The starting design is a 69-residue minibinder that rests against a helical surface of GrpE from Rhodospirillales.

The target sequence is MAQQHNPAQAANGAETPNEVPEHEGQEGTHPGGTADTGEQSPQAGDIPQGTVPDEEAQAAAADNMAPEERIAMLEGEVQRLKTEYMRALADAENSKRMAEKRIEDNSKYAVSNFAKEMLTVADNLDRALLAAPEDKRRNNELLKNLAVGIEMTQKTLTGALEKYGVQKVEARGAAFDPNLHQAVQEVENPDVPAGTCVEVYQDGYLIRDRLLRPAMVVVSRGGPKRDAGNGNGGGAQTPEGGQGGVDTSA

The starting binder is SGPFDLAGMTPEEMFEYMEELAREAPPDLQPEMRRLLEELRRAYEEDGVPPIVIFARFFLRAIEILENS

Co-folded model of the target and the binder:
């Protein structure tokens, strides 16, 4: 009963949500009002004497003007209203566009942060597996079974991350790509093409088409030169220089 | 049924599997393994830690326990 009452009271065009509280009470110290009471110098004489609605008085005054003066006044009013309408429209469009972008960004960021926390779990599982190398597993049944459990857990984690658009970066054996990899060391390895990622210290990950983190790799040098055709497949489609030229890594 | 469920294992199957592995530990390490399992069960039941995190914690800690022996 009570709660419905208040809004219903506003229903009749009075719409005083009674609660325009005081908050509306404005305690404000500064009610900035302080400052703004400044006001004005509206010429006080402009205000009709508050007897009849101002609209009628203004209409009567407009009727006494020469037609040319009345047309000019009305044209100025139309221009003012048009300008205000255009500003309001532009402001509304800008606010809408910003709100839509903020919603999109929040959705992407929430998934990225969760995925980053899960990458720590993935790294720890990799480290634990290094503590159970195959020759130790052969001599210890418990360690062998633990390693199986770690691998099962890794597979489950990878599958879950893939459902959220997170994929591991291809690194071992791949050509080094600064968009996906970060070289932390170089080693001489004549058996593979120069610039091959020969070891992965930390897996990298993408979320959809964005890099969450690069793979930390060891890159070879001293091997055969990679064929230009290997790089040319992509280069044939896009000249290297000027690919947007700007940093779009965001 | 979330994306982090362990390959169709129920939570009870998960704990049974970890308990089986803990019983394979050397006898002098079994008290520590048992303490680990109790901690993990509380984390699952009381703190709502997801099953995949429980599993990962078990394997990490179990390996550490074996290495420190």
């Amino acid at each position: 009963m009570a709660q419905q009452h208040n809004p219903a009271q506003a229903a009749n065009g009075a719409e005083t949500p009674n609660e325009v509280p005081e908050h509306e009470g404005q305690e404000g110290t500064h009610p900035g009002g302080t400052a703004d009471t400044g006001e004005q110098s509206p010429q006080a004489g402009d205000i009709p004497q508050g007897t009849v609605p101002d609209e009628e008085a203004q209409a009567a005054a407009a009727d006494n003007m020469a037609p040319e003066e009345r047309i000019a006044m009305l044209e100025g009013e139309v221009q003012r209203l048009k300008t205000e309408y255009m500003r309001a429209l532009a402001d509304a469009e800008n606010s809408k566009r910003m709100a839509e972008k903020r919603i999109e960004d929040n959705s992407k960021y929430a998934v990225s942060n969760f995925a980053k926390e899960m990458l720590t779990v993935a790294d720890n599982l990799d480290r634990a597996l290094l503590a159970a190398p195959e020759d130790k597993r052969r001599n210890n049944e418990l360690l062998k079974n633990l390693a199986v459990g770690i691998e099962m857990t890794q597979k489950t984690l990878t599958g879950a991350l893939e459902k959220y658009g997170v994929q591991k970066v291809e690194a071992r054996g791949a050509a080094f790509d600064p968009n996906l990899h970060q070289a932390v060391q170089e080693v001489e390895n004549p058996d593979v093409p120069a610039g091959t990622c020969v070891e992965v210290y930390q897996d990298g990950y993408l979320i959809r088409d964005r890099l969450l983190r690069p793979a930390m790799v060891v890159v070879s040098r001293g091997g055969p030169k990679r064929d230009a055709g290997n790089g040319n497949g992509g280069g044939a489609q896009t000249p290297e220089g000027g690919q947007g030229g700007v940093d779009t890594s965001a | 049924s979330g994306p982090f469920d362990l390959a169709g294992m129920t939570p009870e199957e998960m704990f049974e599997y970890m308990e089986e592995l803990a019983r394979e530990a050397p006898p002098d390490l079994q008290p520590e393994m048992r303490r680990l399992l109790e901690e993990l069960r509380r984390a699952y039941e009381e703190d709502g830690v997801p099953p995949i995190v429980i599993f990962a914690r078990f394997f990490l800690r179990a390996i550490e326990i074996l290495e420190n022996s």

Below, residues numbered under 70 are the binder's and those over 100 are the target's. The binder's third helix supplies much of the interface: Ile52, Phe55, Ala56, Phe58, Phe59, Leu60, Ala62 and Leu66 cover a largely nonpolar surface that includes Leu125, Leu142, Leu146, Ile150 and Leu157. From the first helix, Tyr17 touches Met152, while Leu21 and Glu24 meet Leu142 and Asn145. The N-terminal loop adds Pro3, Phe4 and Leu6.

All structures and outcomes here are computed, with a prediction model's interface score standing in for experiment. Each design is compared with the parent, meaning the best design so far.

Ala7Gly/Tyr17Phe/Ile52Phe is predicted to bind much more weakly than the starting design. The model cannot place it with confidence, so only the old contacts offer clues. Ile52 sits against Thr153 and Leu157, where a phenyl ring may be too bulky. Tyr17, on Met152, loses its hydroxyl, and glycine may loosen the loop near Thr156.

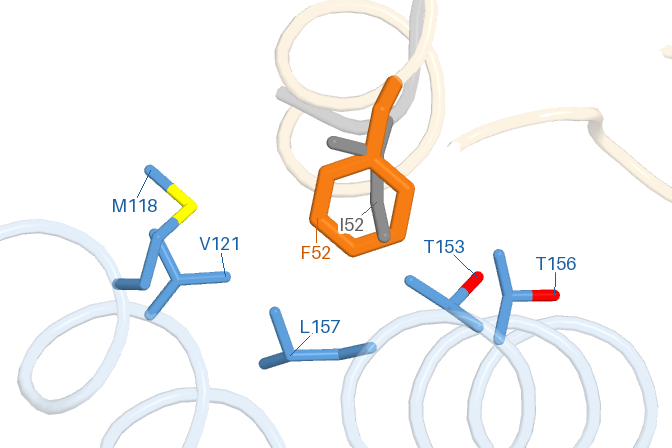
Ile52Phe near Thr153, Thr156 and Leu157, with the old side chain gray, the new one orange and target residues blue. Only one of the repeated predictions is pictured each time, with dashes for its possible hydrogen bonds; the text follows the consensus of the predictions, so the two can differ.

Ala62Leu/Ile63Leu/Leu66Met is far inferior by the score, and its pose is uncertain. All three mutations are nonpolar and lie toward the end of the third helix, so hydrophobicity alone is evidently not enough. Ala62 already reaches Leu146, and leucine may crowd it. The other two reshape Ile63's glancing contacts and Leu66's packing on Leu142.

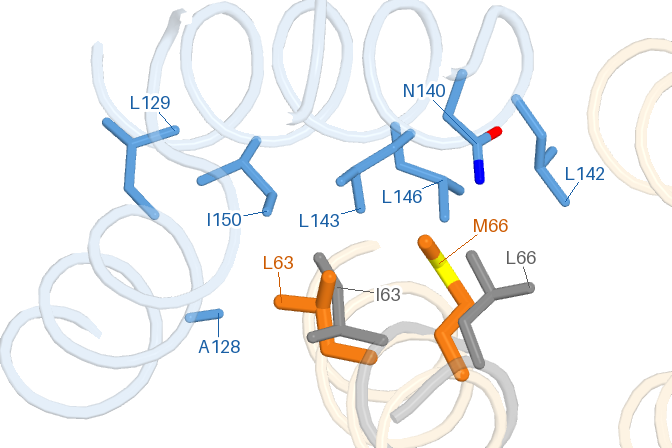
Ile63Leu and Leu66Met, overlaid on the parent's pose, near Leu142, Leu143, Leu146 and Ile150.

With Phe4Asn/Leu6Ala, the binder is predicted to bind more weakly. The Phe4 ring lies among Phe114, Met118, Leu157 and Ala160, whereas the small, polar asparagine finds no lasting partner. Alanine only grazes Thr156, which Leu6 packed against, and Phe58 comes off Leu146. Lost nonpolar contact is a plausible cause.

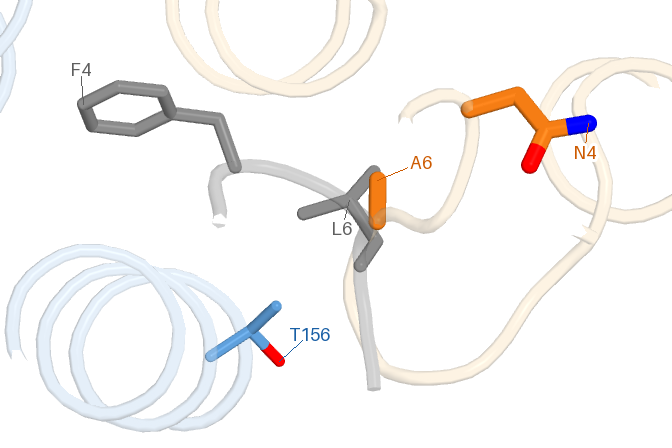
Phe4Asn and Leu6Ala near Thr156, with the old binder overlaid on the new pose.

Glu38Arg/Ile52Leu/Glu67Lys is inferior by the score. Position 38, in the second helix, makes no stable target contact with either residue. Leucine at 52 keeps Leu157 but trades Thr153 for Thr156, and Lys67 settles on Ala131, which glutamate only brushed. The contacts give no clear reason for the decline, though the altered branching at 52 or the two charge reversals could contribute.

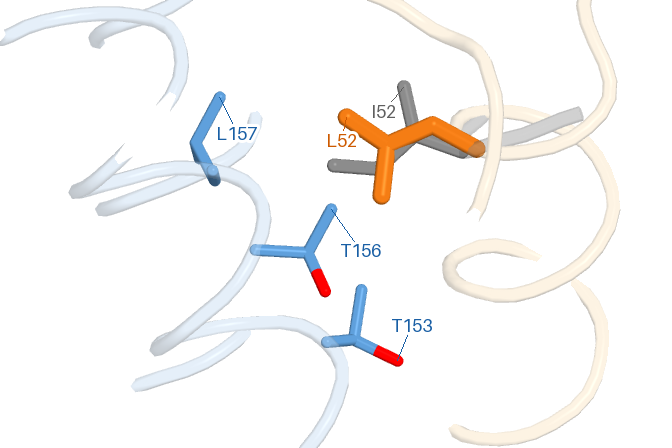
Ile52Leu beside Thr153, Thr156 and Leu157.

Leu21Ile/Phe59Leu/Ile63Val is predicted to bind more weakly. Phe59 spans Leu146, Gly149 and Ile150, while leucine reaches only Ile150. Because glycine has no side chain, it leaves room on a helix that a broad ring can fill. Ile21 exchanges Asn145 for Leu146, and Phe58 loses Leu146. Val63 packs on Ala131, Leu143 and Leu146, and Leu66 and Glu67 gain Leu143 and Lys136 respectively, but these gains apparently do not compensate.

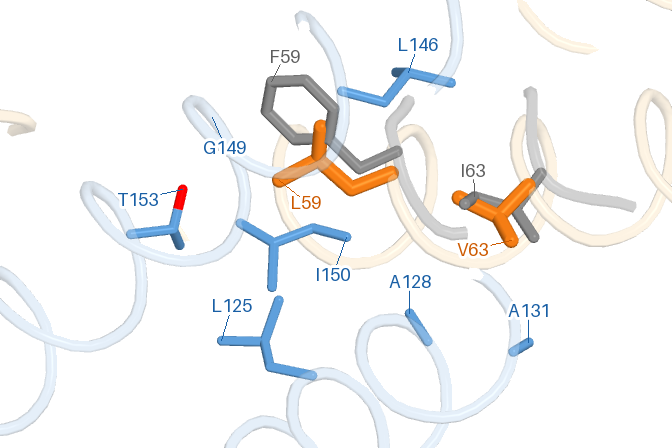
Ile63Val and Phe59Leu among Ala131, Leu146, Gly149 and Ile150.

Pro3Val/Phe4Arg falls far below the parent by the score and has no reliable pose. Pro3 rests on Ala160 and Tyr164, and its ring restrains the backbone in a way valine cannot. Arginine brings a charge to the nonpolar patch that Phe4 occupies. Either could unsettle the loop.

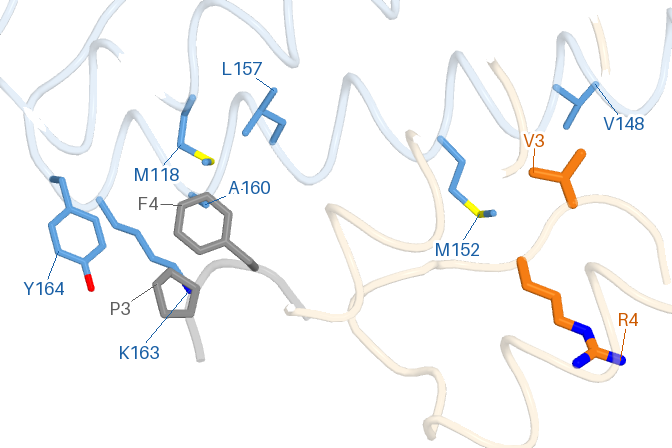
Pro3Val and Phe4Arg, overlaid on the parent's pose, near Met118, Leu157, Ala160 and Tyr164.

For Leu6Tyr/Tyr17Trp/Phe59Thr, predicted binding is much weaker, with no dependable placement. Threonine is probably too short and polar to replace the Phe59 ring across Leu146, Gly149 and Ile150. However, the larger side chains at 6 and 17 might also fit poorly against Thr156 and Met152.

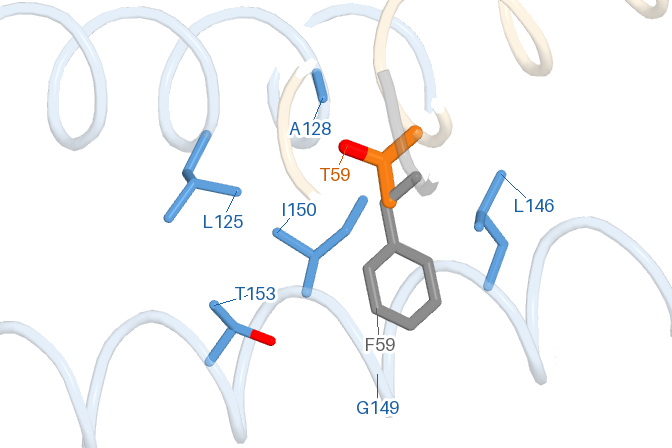
Phe59Thr facing Leu146, Gly149 and Ile150.

Leu21Gln/Ile52His is far inferior by the score. With no trustworthy pose, the explanation rests on the parent, where Leu21 covers Leu142 and Asn145, and Ile52 covers Thr153 and Leu157. Both mutations put polar groups beside a target leucine, where they may give up water without finding a hydrogen-bond partner.

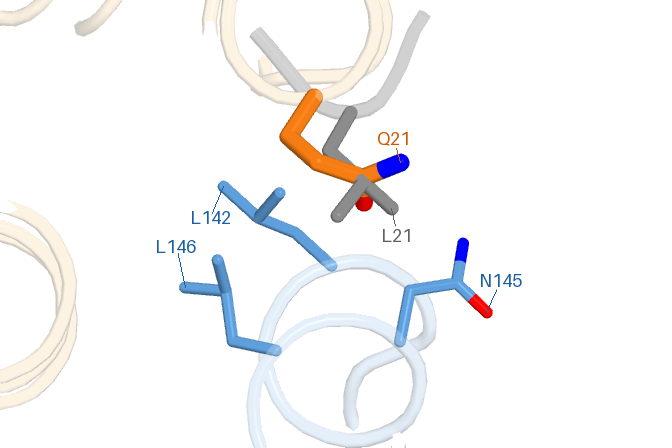
Leu21Gln near Leu142, Asn145 and Leu146.

Ala56Asn/Leu60Phe/Glu67Asp is predicted to bind far more weakly, and the model settles on no convincing arrangement. The methyl of Ala56 sits on Leu125, a spot likely to disfavor a larger, polar group. Phenylalanine adds bulk where Leu60 meets Asn124 and Ala128. Glu67 makes only slight contact with Ala131, so shortening it seems a less likely cause.

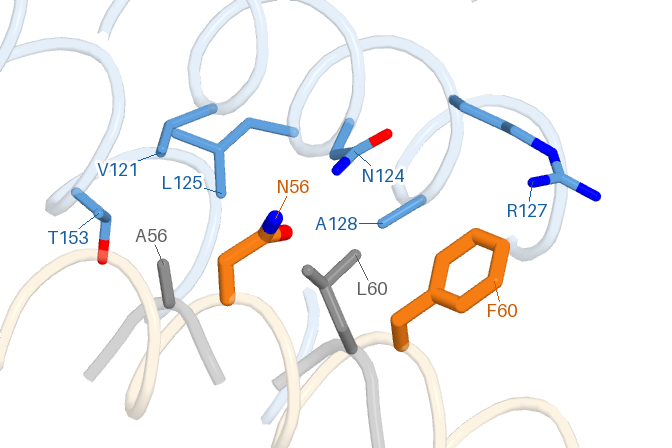
Leu60Phe and Ala56Asn near Asn124, Leu125 and Ala128.

By the score, Leu21Lys/Ile52Asn is also far inferior, and its placement is unresolved. Lysine puts a charge near Leu142, and asparagine puts an amide near Leu157. This second pairing supports the idea that at least one of these positions needs a nonpolar side chain, without showing which.

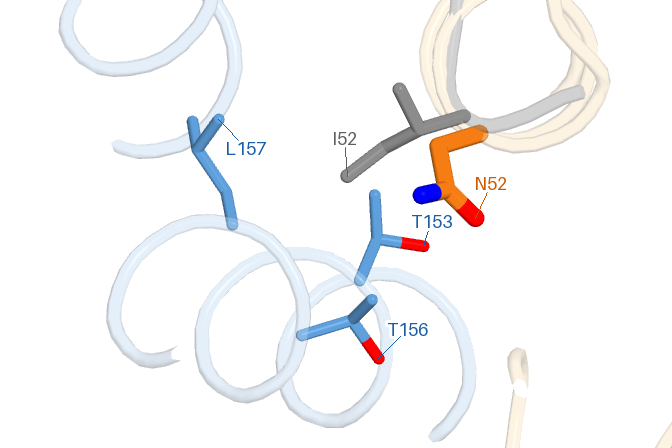
Ile52Asn, overlaid on the parent's pose, near Thr153, Thr156 and Leu157.

Phe4Val/Tyr17Pro/Leu66Lys is predicted to bind much more weakly, again without a credible pose. Proline lacks the backbone NH that a helix needs, so it may distort the first helix as well as removing the ring from Met152. Valine shortens the reach of position 4, and lysine places a charge where Leu66 meets Leu142.

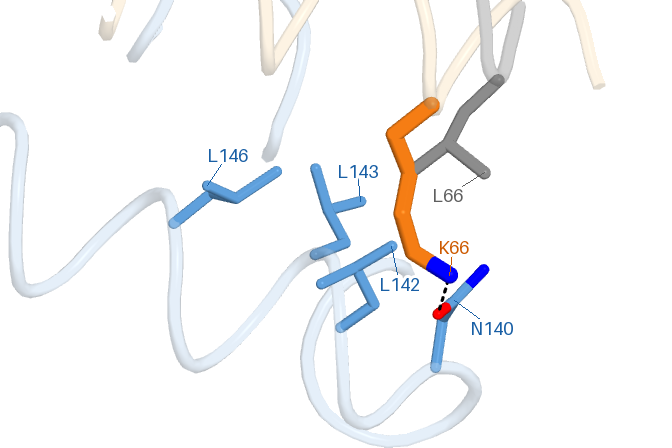
Leu66Lys near Leu142, Leu143 and Leu146.

Phe4Lys/Leu60Gln is predicted to bind more tightly and becomes the new parent. Lys4 leaves the Phe114 patch and only skims Met152. The loop shifts too, with Pro3 and Leu6 now packing on Met152 and Leu6 leaving Thr156. Gln60 keeps Asn124 but no longer packs on Ala128. An amide may suit the polar Asn124 better than leucine does, though no hydrogen bond appears and the contacts do not readily explain the gain. The Phe4 ring, at least, is dispensable in this setting.

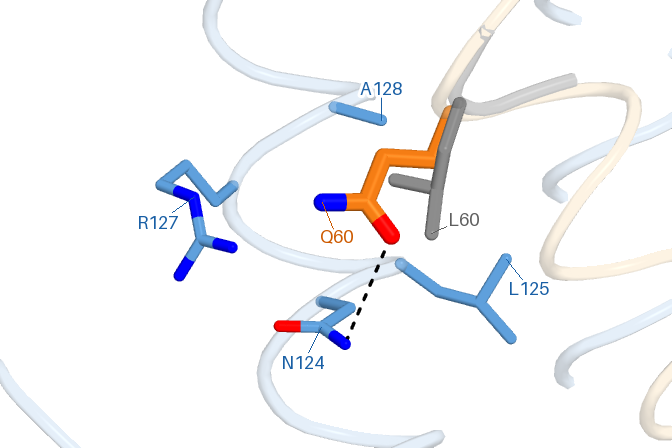
Leu60Gln beside Asn124, Leu125, Arg127 and Ala128.

Lys4Phe/Pro51Arg is about level with this parent by the score and is not kept. The restored ring packs on Met152 rather than its original patch, while Pro3 loses Met152. Position 51 stays clear of the target with either residue, and Val53 and Ile63 gain Met118 and Ile150 respectively. Since the advantage survives without Lys4, Gln60 looks the likelier source, although Arg51 clouds the comparison.

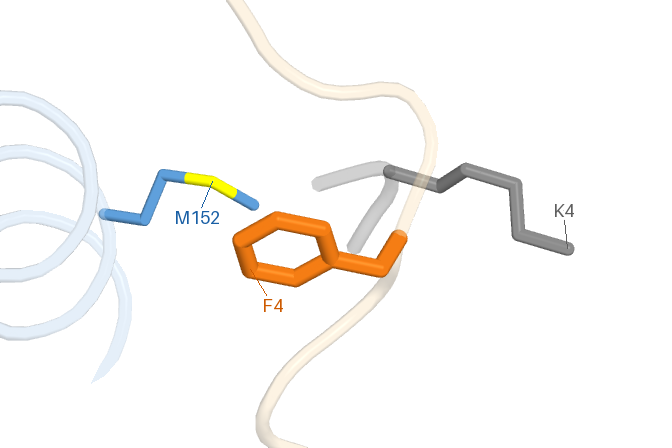
Lys4Phe next to Met152.

Lys4Phe/Ala56Ile/Ala62Trp is predicted to bind far more weakly and cannot be confidently positioned. Phe4 was tolerated in the previous design, so suspicion falls on the two alanines. They lie directly against Leu125 and Leu146, and enlarging either could hold the whole third helix away from the target.

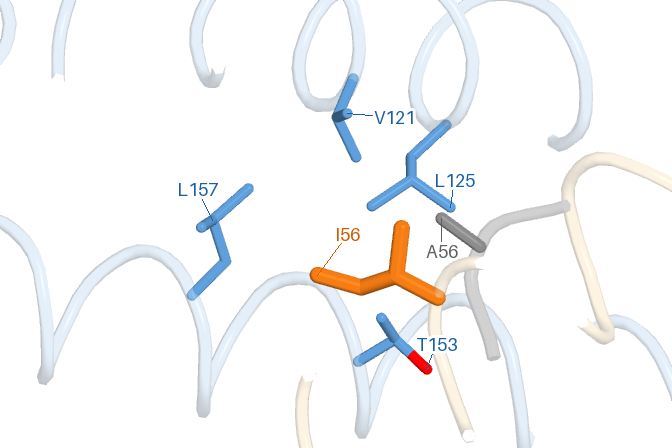
Ala56Ile near Val121, Leu125, Thr153 and Leu157.

Lys4Phe/Glu24Gln/Phe55Ala is superior by the score and replaces the parent, carrying Gln60 forward. This time Phe4 packs on Phe114, Ala160 and Tyr164. The backbone of Ala7 gains a hydrogen bond to Thr156, while Pro3 leaves Met152. Gln24 gives up packing on Leu142 but preserves the hydrogen bond to Asn145, which therefore needs no charge. Phe55 only brushes Thr153 in the outgoing parent, as alanine does now. Removing that ring may give the loop room to settle, but the credit cannot be divided among the three mutations.

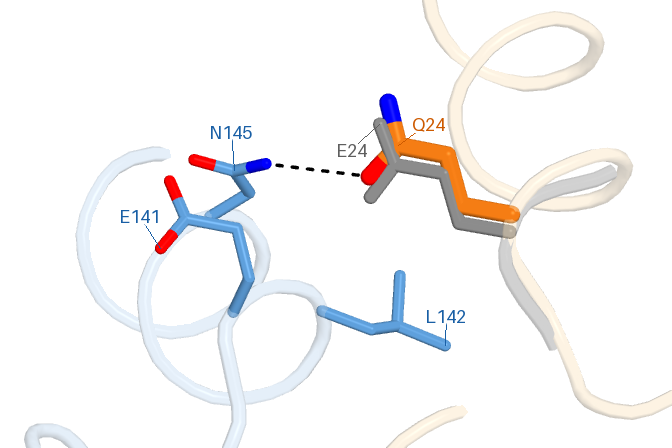
Glu24Gln near Glu141, Leu142 and Asn145.

Asp5Asn/Leu21Trp/Gln60Ser is far inferior by the score, despite some new contacts. Trp21 packs on Leu142 and Leu146 and hydrogen-bonds to the Leu142 backbone, and Glu67 forms a salt bridge with Lys136. However, Leu21's contact with Asn145 and Gln24's hydrogen bond to it both disappear, perhaps displaced by the large indole. Serine hardly reaches Asn124 and Ala128, both of which Gln60 packs on in this parent, and Asn5 loses a faint contact with Thr156.

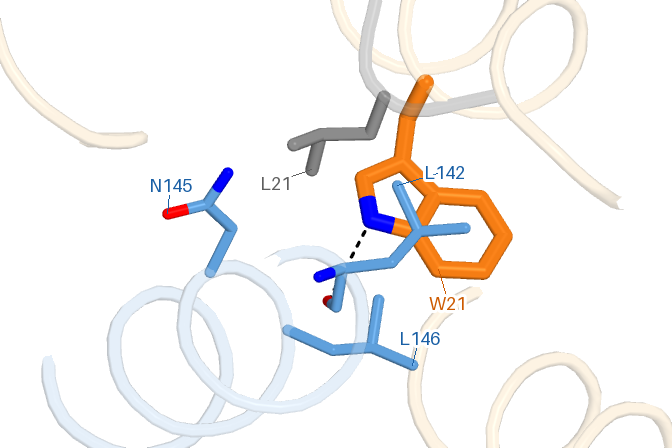
Leu21Trp beside Leu142, Asn145 and Leu146.

The best design overall is thus the starting binder with Glu24Gln/Phe55Ala/Leu60Gln, position 4 having returned to phenylalanine. It is predicted to bind much more tightly than the start, and its interface is modelled with confidence.

Its sequence is SGPFDLAGMTPEEMFEYMEELARQAPPDLQPEMRRLLEELRRAYEEDGVPPIVIAARFFQRAIEILENS

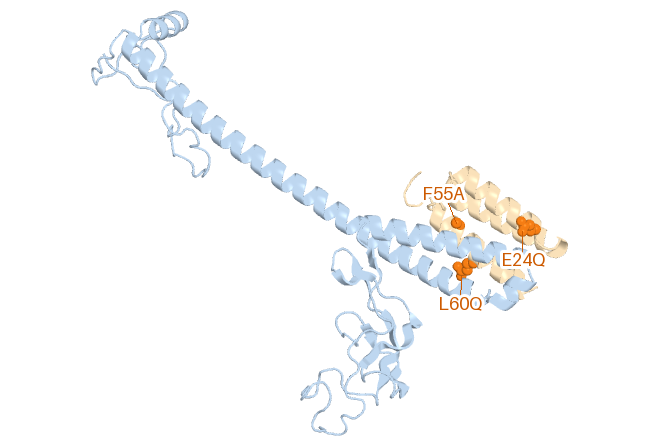
The whole final complex, with the target pale blue, the binder pale orange and side chains that differ from the start as orange spheres.

For this target, the predictions favor a closely fitted nonpolar helix with polar residues at its margins, though every position was tested alongside others. The third helix carries the interface through branched Ile52 on Thr153, Thr156 and Leu157, Val53 on Met118 and Val121, aromatic Phe59 across Leu146, Gly149 and Ile150, and aliphatic Ile63 and Leu66 around Leu143. Positions 56 and 62 appear to need small side chains against Leu125 and Leu146, and alanine suffices at 55.

At the margins, the predictions favor glutamine at 60 beside Asn124, and leucine at 21 with a hydrogen-bonding side chain at 24 for Asn145. Leu6, Ala7 and Tyr17 cover Met152, while Phe4 can rest on Phe114, Ala160 and Tyr164 but is not essential. The changes to avoid, by these predictions, are added bulk at 56 or 62, a smaller side chain at 59, polar or charged groups at 21, 52 or 66, and proline within the first helix.